# Varying an antibody against a Hahella peptidase C58 protein

Our target is a peptidase C58 YopT-type domain-containing protein from Hahella.

Target sequence, possibly a single domain: MIIRRIAEFDQTVAMSGLAGRSQAASEGACHNFTINWLSLMFQDNGDITRARQRMAKLGVRSGAGNPVLQKAFGDRWDEGGNAYKQADKLMIQIRGLKEVALLKDYSHFSQRWLESTLMSPQYAGYIYSFWFPMKVVGADGAHTIGFFRSISGRQGQVVPNDATIVVFDPNYGEFHVPEAEFHKWFRKFRTYYGGTVASHMVKCVAPS

Starting antibody Fv, with heavy (H:) and light (L:) chains each numbered sequentially: VH: QVQLQESGAEVMKPGASVKISCKATGYTFTSYIMEWVKQRPGHGLEWIGEIDPYLDNAYYNEKFKGKATFTADTSSNTAYMQLSSLTSEDSAVYYCARRLDQERYWGQGTTLTVSS VL: DIELTQSPATLSVTPGDSVSLSCRASQSIGTDLHWYQQKSHESPRLLIKYANQLLSGIPSRFSGSGSGTDFTLSINSVETEDFGMYFCQQSRQFPWTFGGGTKLEIK

Structure prediction before any mutation:
Amino acid sequence: MIIRRIAEFDQTVAMSGLAGRSQAASEGACHNFTINWLSLMFQDNGDITRARQRMAKLGVRSGAGNPVLQKAFGDRWDEGGNAYKQADKLMIQIRGLKEVALLKDYSHFSQRWLESTLMSPQYAGYIYSFWFPMKVVGADGAHTIGFFRSISGRQGQVVPNDATIVVFDPNYGEFHVPEAEFHKWFRKFRTYYGGTVASHMVKCVAPS
Amino acid sequence: QVQLQESGAEVMKPGASVKISCKATGYTFTSYIMEWVKQRPGHGLEWIGEIDPYLDNAYYNEKFKGKATFTADTSSNTAYMQLSSLTSEDSAVYYCARRLDQERYWGQGTTLTVSS
Amino acid sequence: DIELTQSPATLSVTPGDSVSLSCRASQSIGTDLHWYQQKSHESPRLLIKYANQLLSGIPSRFSGSGSGTDFTLSINSVETEDFGMYFCQQSRQFPWTFGGGTKLEIK
Repeated sequence: MIIRRIAEFDQTVAMSGLAGRSQAASEGACHNFTINWLSLMFQDNGDITRARQRMAKLGVRSGAGNPVLQKAFGDRWDEGGNAYKQADKLMIQIRGLKEVALLKDYSHFSQRWLESTLMSPQYAGYIYSFWFPMKVVGADGAHTIGFFRSISGRQGQVVPNDATIVVFDPNYGEFHVPEAEFHKWFRKFRTYYGGTVASHMVKCVAPS
Repeated sequence: QVQLQESGAEVMKPGASVKISCKATGYTFTSYIMEWVKQRPGHGLEWIGEIDPYLDNAYYNEKFKGKATFTADTSSNTAYMQLSSLTSEDSAVYYCARRLDQERYWGQGTTLTVSS
Repeated sequence: DIELTQSPATLSVTPGDSVSLSCRASQSIGTDLHWYQQKSHESPRLLIKYANQLLSGIPSRFSGSGSGTDFTLSINSVETEDFGMYFCQQSRQFPWTFGGGTKLEIK
């Protein structure tokens, strides 16, 4: 199988239909859209054939395009520490999810580590936040995307159900990425964010 | 504002090839998939396929494999469709369309006439 | 491929009449069915998405219904500006397909 963008999404277009446009609303939406996307992926049991319906649901504002909530989260993100972590936990819980692991906390970027993690996943849902030195398509040096891997427990071991990584970037949409091709997808992805990823945070979620 | 400007009408002989252009303005070219659609009088609309400028890859309706070839030039924000080995069945209006969900921004259409 | 069969092929009416246009899918497509209008020498225009969601700016005399394989576009009290071609389109599976169309014309 080849890499495919299954459905397009543009968070700035999605936000323009709410309470008017503001820069704060545009800058802060990626994290919230990513959490909503993961919630929908779990509701759909990882069904990639429903990607266009997921994008439609995100665009209609299932809370994802709430600029007041996104600004409140963004303010606590800038504060850092426990306030940020509590705001993040609340946004995840509102979507019927829970944080089940923090695999990286603003650590030095390692593509090899990320690839290894997604190739032998312990969790299905991933919130991937990263920082880069250049502004790209509505990002101001930080951005959040999601990964999803269908998994099951077998004999106490967590194994992937297929060879597919589903990726959501709030600026571009949902991608179906064969695991053998993830390095190619990630290389392309980096060119749209200045070619450099300085550090990343990787958080895992599951249904509550 | 979003605009898709297609190249002008073409009159071609059977066996020739033609390249239709679609220049995009008013939006980020790599953010959206570009589709190509054929319309013949009395036959309605046929989806030829799509090109993803982000990934630089194309996906074709099986009916048009070997007939149509898509390319995209991100430096000029222009999508292209080449039709090869033209026959009278290729006489149609061809649209490019930028897709978002089920809403499409359409080009004005390019009329191709293949006459012997 | 999913085939969409539209009926009737032509519908001749007088302004003020109410009409229903049918689109039947060769297999279940849930609600992944959309309706387009195309007037002479124009690009297609989306009227209804996902079977029954009317687009902003489309007159309320248009409505859609159906799910699975049988879908209907209804126009209450046809106006002279409504004459033209109507197409259904499915977004359930590639390749995207369109119906053959229904021509709405003045009697």

Every structure and binding change we discuss is a model's prediction for that variant, not a measurement.

## 1. H:D56E

We begin in CDR-H2, where H:D56 only grazes the target's K188, and lengthen it to glutamate. Predicted binding is essentially unchanged. The longer side chain forms a salt bridge with K188, but perhaps this pairing gains little over contact with water. We keep the starting design as the parent sequence.

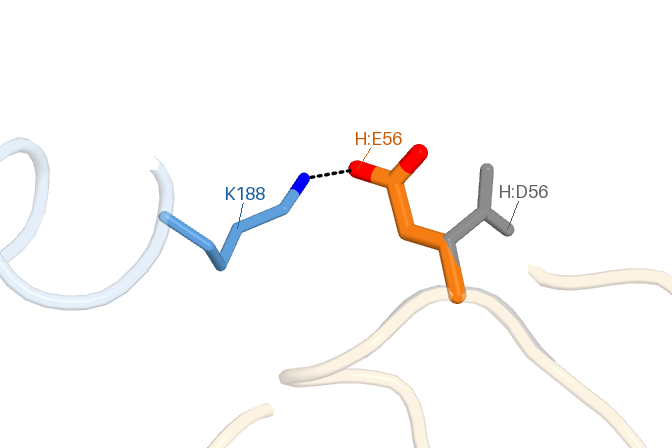
H:D56E beside target K188, with the old side chain in gray, the new one in orange and the target in blue. Here and below, any dashes link polar atoms that lie close in one sampled model; the discussion ignores those that don't recur across predictions.

## 2. H:D52F

In the same loop, H:D52 lies against target R5 and forms a salt bridge with it. This mutant puts phenylalanine there. Computed binding goes down sharply, and the complex has no reliable predicted arrangement. The likely cost is the negative charge that paired with R5, possibly compounded by the ring's bulk.

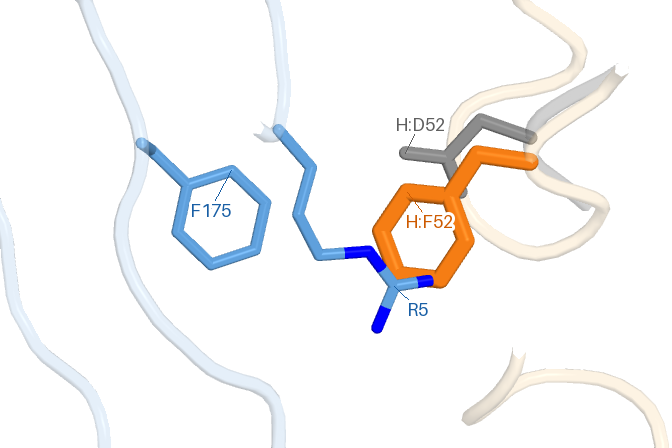
H:D52F laid onto the parent's pose, with target R5 and F175.

## 3. H:D52S

What if the aspartate that pairs with R5 becomes a small, polar serine? Predicted binding is greatly reduced, again without a dependable pose. Since small and large neutral side chains both fare badly, we can infer that the charge matters. H:D52 stays.

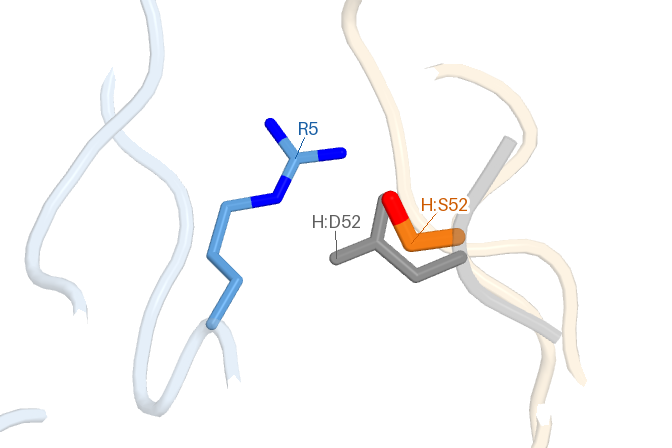
H:D52S laid onto the parent's pose, with target R5.

## 4. H:I33Y

Over in CDR-H1, H:I33 rests against target E8 and hydrogen-bonds to it through its own backbone. We replace it with tyrosine, and computed binding drops steeply. We have no trustworthy contacts to inspect, but a long ring may be hard to accommodate where the backbone comes so close to the target's strand.

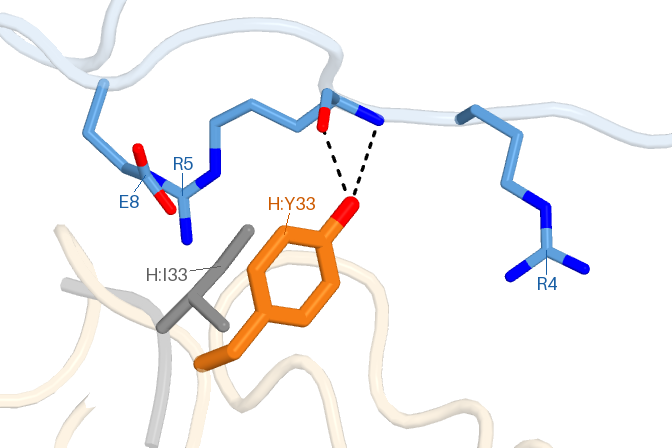
H:I33Y with target R4, R5 and E8.

## 5. H:Y54V

Back in CDR-H2, H:Y54 nestles among the target's aromatic residues Y172, F175 and Y192, and its backbone hydrogen-bonds to Y192. With valine here, predicted binding is much reduced. The model cannot place the antibody with confidence. Valine is hydrophobic, but probably too short to fill the ring's space.

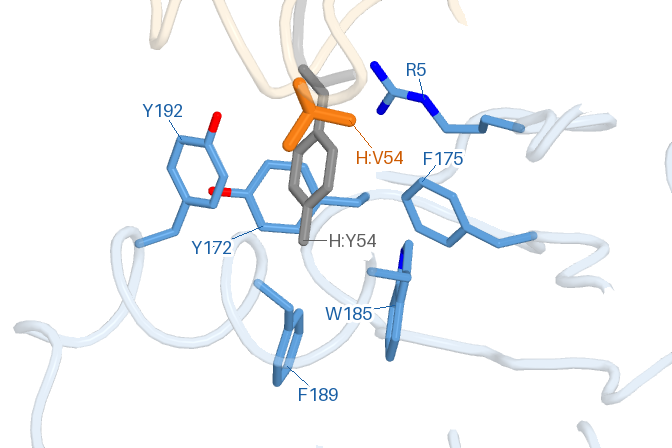
H:Y54V with nearby target residues, including Y172, F175 and Y192.

## 6. H:Y54D

Now the same tyrosine, with its aromatic neighbors, gives way to aspartate. Computed binding goes down a long way, and the pose is uncertain. A short, charged side chain would plausibly give up the ring's contacts while bringing a carboxylate into a largely nonpolar site.

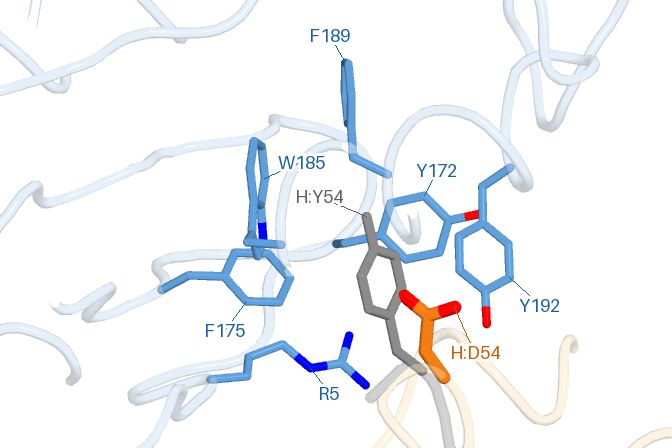
H:Y54D laid onto the parent's pose, near target Y172, F175 and Y192.

## 7. L:W96Q

Let's turn to the light chain, where L:W96 of CDR-L3 leans on target R52. Its replacement is glutamine. Predicted binding stays about level. The glutamine makes no consistent contact with the target, which suggests that the tryptophan contributes little. With nothing gained, the parent sequence stands.

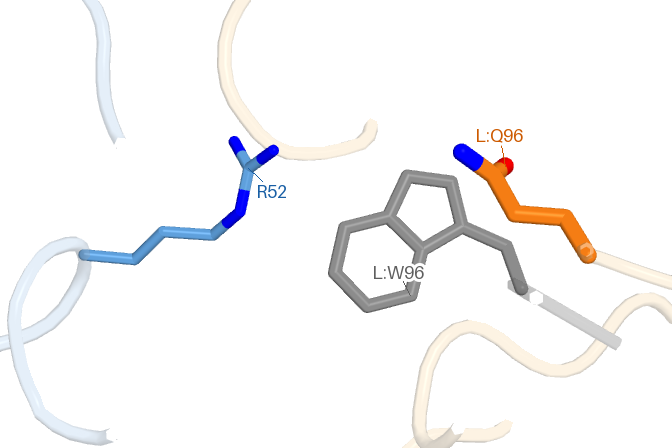
L:W96Q with target R52.

## 8. L:D32R

In CDR-L1, L:D32 hydrogen-bonds to target Q53, and this mutant reverses its charge with arginine. The result is a large fall in computed binding. No convincing pose emerges, so we can only speculate: the hydrogen bond may be lost, and a long, positive side chain may sit poorly near the target's R52.

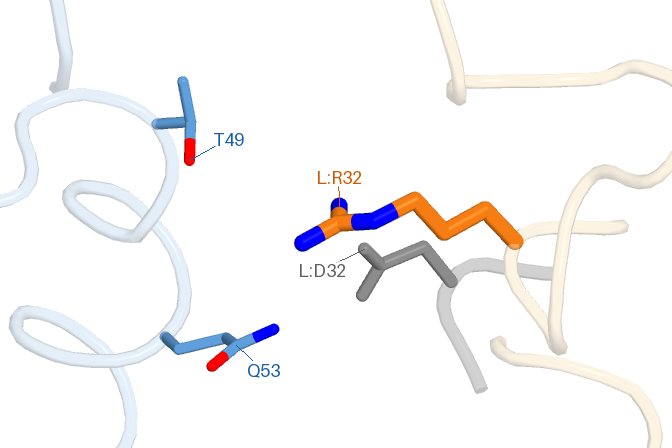
L:D32R with target T49 and Q53.

## 9. H:Y54I

We return to the tyrosine that contacts Y172, F175 and Y192, this time trying isoleucine. Predicted binding is strongly reduced, and the binding mode is unresolved. Isoleucine is larger than valine, yet greasiness alone seems insufficient. Its branched shape probably lacks the reach and flat face of a ring.

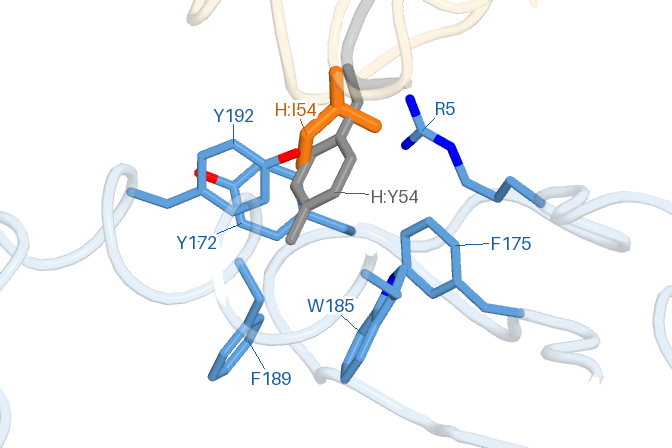
H:Y54I with nearby target residues, including Y172, F175 and Y192.

## 10. H:L100Y

In CDR-H3, H:L100 makes only a glancing contact with target E8. We change it to tyrosine, and computed binding goes up. The tyrosine lies along E8 and F9 and hydrogen-bonds to the backbone of D10, while H:Y32 also settles against D10. These contacts may help, although the gain could also come from how the loop sits without leucine. This mutant becomes the parent sequence.

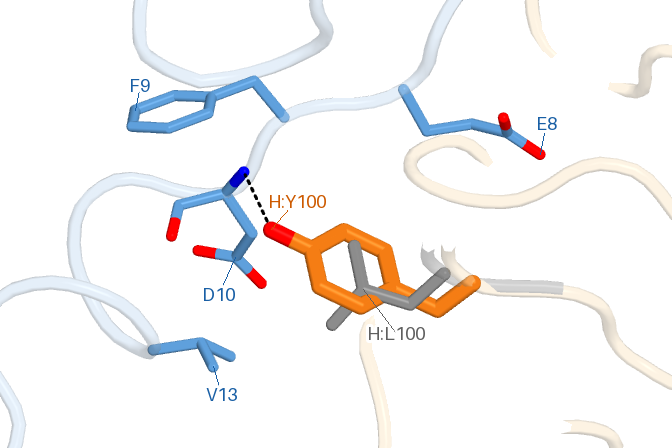
H:L100Y with target E8, F9, D10 and V13.

## 11. H:Y59R

In the current parent, H:Y59 of CDR-H2 touches target I2 and R4. Here it becomes arginine. Predicted binding is improved. The new side chain lies against R4, bringing two positive charges together, and the salt bridge from H:E50 to R4 disappears. Arginines can stack, but these contacts do not really explain the gain. We carry H:Y59R forward alongside H:L100Y.

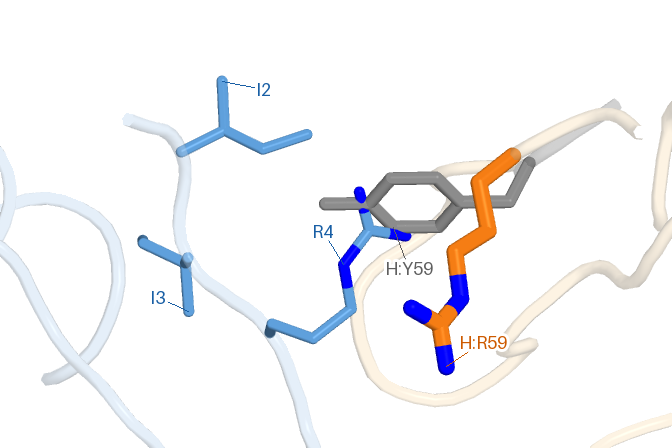
H:Y59R with target I2, I3 and R4.

## 12. H:Y54S

On this new background, H:Y54 still sits among Y172, F175 and Y192, and we substitute serine. Computed binding falls heavily, with no well-defined pose. Serine offers a hydroxyl, as tyrosine does, but holds it close to the backbone and presumably leaves the aromatic site empty.

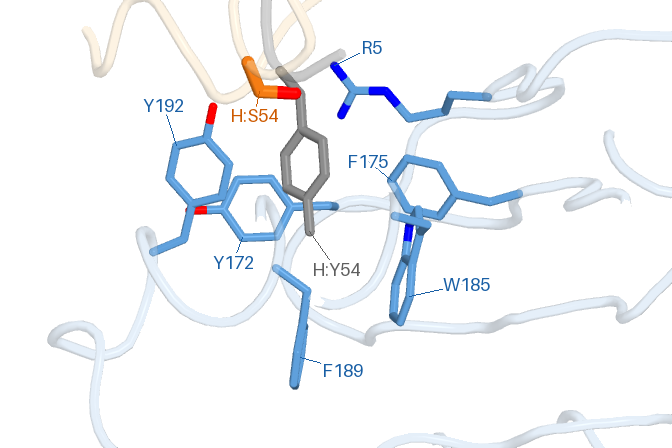
H:Y54S laid onto the parent's pose, near target Y172, F175 and Y192.

## 13. H:D56W

Next we revisit H:D56, which just brushes target K188, and try tryptophan. Predicted binding is reduced. For all its size, the tryptophan makes only the same faint contact. Since glutamate was tolerated, this position may prefer an acid near the lysine to a large hydrophobic group with little to rest on.

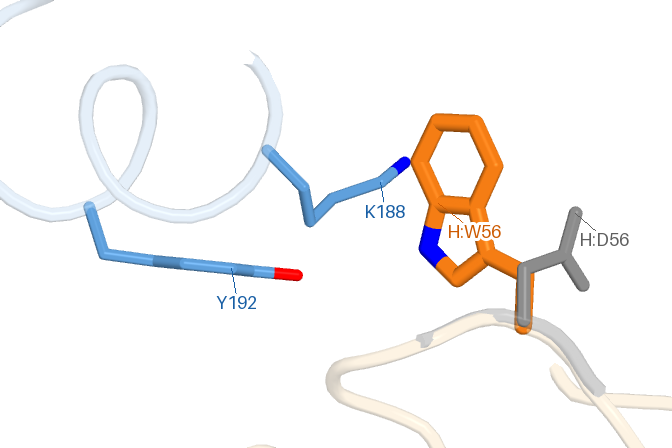
H:D56W with target K188 and Y192.

## 14. H:Y100P

H:Y100 now contacts target E8, F9 and D10, with a hydrogen bond to the D10 backbone. This mutant swaps it for proline. Computed binding is roughly unchanged. Proline has no lasting contact with the target, and H:Y32 loses its hydrogen bond to D10. Meanwhile, H:Y32 gains contact with E8, H:I33 with R5, and H:Y54 with K188. These shifts may compensate, so the tyrosine's own contacts appear dispensable. The parent sequence keeps H:Y100.

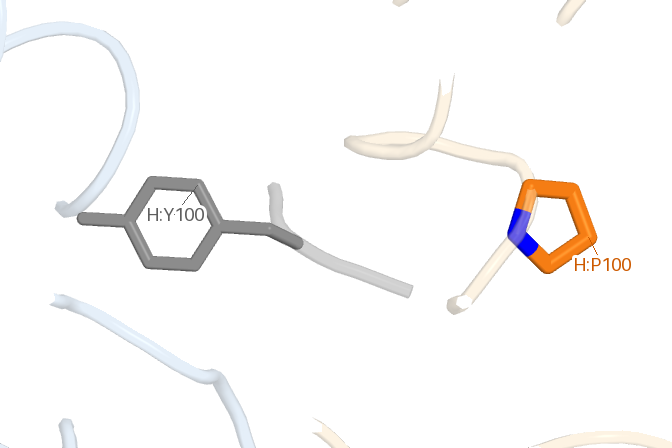
H:Y100P with the parent antibody laid onto the new pose, and no target residue close enough to draw.

## 15. H:S31K

In CDR-H1, H:S31 touches target Y172 and hydrogen-bonds to R5 through its backbone. We put in lysine. Predicted binding is greatly improved. The lysine preserves both interactions and reaches target D10, lying against it and forming a salt bridge. The likely advantage is a complementary charge added without disturbing the backbone's hold. H:S31K joins the parent sequence.

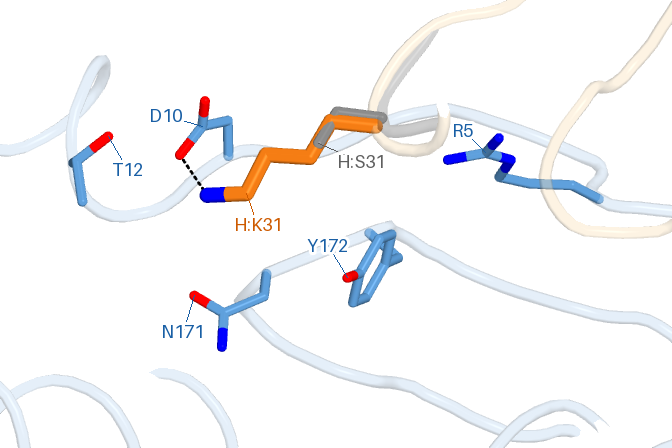
H:S31K with target R5, D10, T12, N171 and Y172.

## 16. H:Y54F

What happens if H:Y54, set against Y172, F175 and Y192, loses just its hydroxyl to become phenylalanine? Computed binding holds about steady. The ring keeps those neighbors and the backbone bond to Y192, and also touches target W185 and F189. The backbone of H:P53 gains a hydrogen bond to Y192. It seems the ring does the work and the hydroxyl is optional. The extra contacts bring no clear benefit, so tyrosine stays.

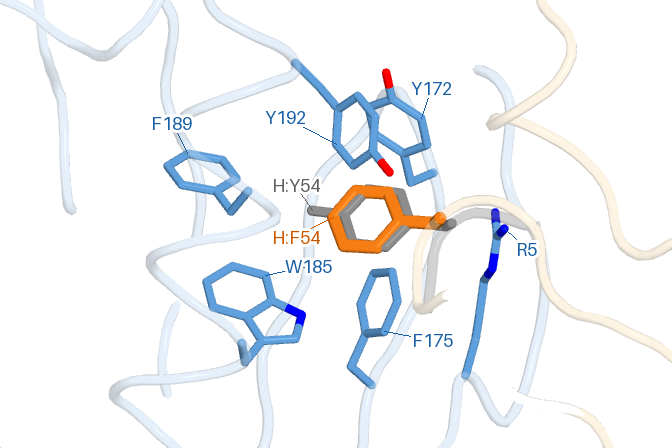
H:Y54F with target R5, Y172, F175, W185, F189 and Y192.

## 17. H:Y54Q

This mutant offers the same aromatic cluster glutamine in place of H:Y54. Predicted binding is reduced, though less drastically than with valine, isoleucine, aspartate or serine in earlier parents. Glutamine still reaches Y172, F175 and Y192 and keeps the backbone hydrogen bond. Its length and flat amide may partly imitate a ring, while matching these neighbors less well. The parent sequence is retained.

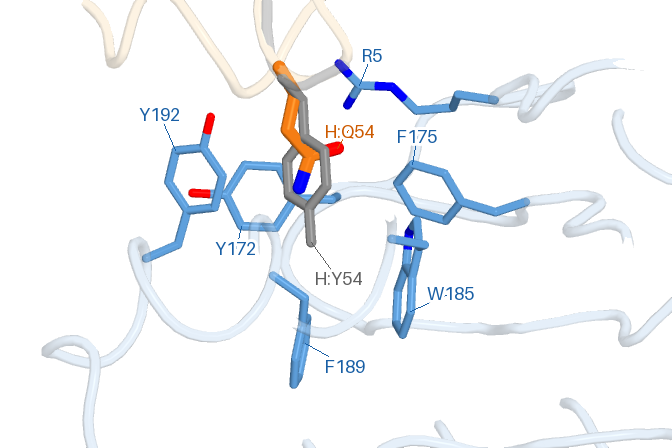
H:Y54Q with nearby target residues, including Y172, F175 and Y192.

## What this target wants from a binder

Our best design combines H:L100Y, H:Y59R and H:S31K. Its predicted binding is far better than the starting antibody's, and its interface is modelled with confidence.

Final sequence: VH: QVQLQESGAEVMKPGASVKISCKATGYTFTKYIMEWVKQRPGHGLEWIGEIDPYLDNARYNEKFKGKATFTADTSSNTAYMQLSSLTSEDSAVYYCARRYDQERYWGQGTTLTVSS VL: DIELTQSPATLSVTPGDSVSLSCRASQSIGTDLHWYQQKSHESPRLLIKYANQLLSGIPSRFSGSGSGTDFTLSINSVETEDFGMYFCQQSRQFPWTFGGGTKLEIK

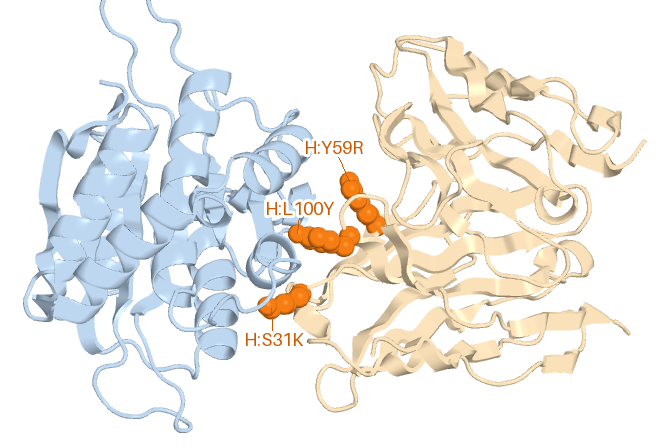
The final complex, with the target in pale blue, the antibody in pale orange and the side chains that differ from the start as orange spheres.

The predictions favor a heavy-chain grip on the target's N-terminal stretch and on its aromatic cluster of Y172, F175 and Y192. That cluster prefers an aromatic ring at H:54, either tyrosine or phenylalanine. Along the N-terminal stretch, the favored charges are aspartate at H:52 for R5 and lysine at H:31 for D10, while H:R99, never varied here, pairs with E8. Backbone hydrogen bonds from H:T30 and H:K31 to R5, and from H:I33 to E8, hold CDR-H1 close to the target.

Arginine is favored over tyrosine at H:59, for reasons that remain unclear. At H:100, tyrosine improves on leucine, and proline does about as well as tyrosine. L:96 tolerates glutamine, and H:56 accepts either acid.

The predictions argue against removing the ring at H:54 or the charge at H:52, against tyrosine at H:33 or tryptophan at H:56, and against arginine at L:32. And as H:D56E and H:Y54F show, an added contact does not by itself mean better predicted binding.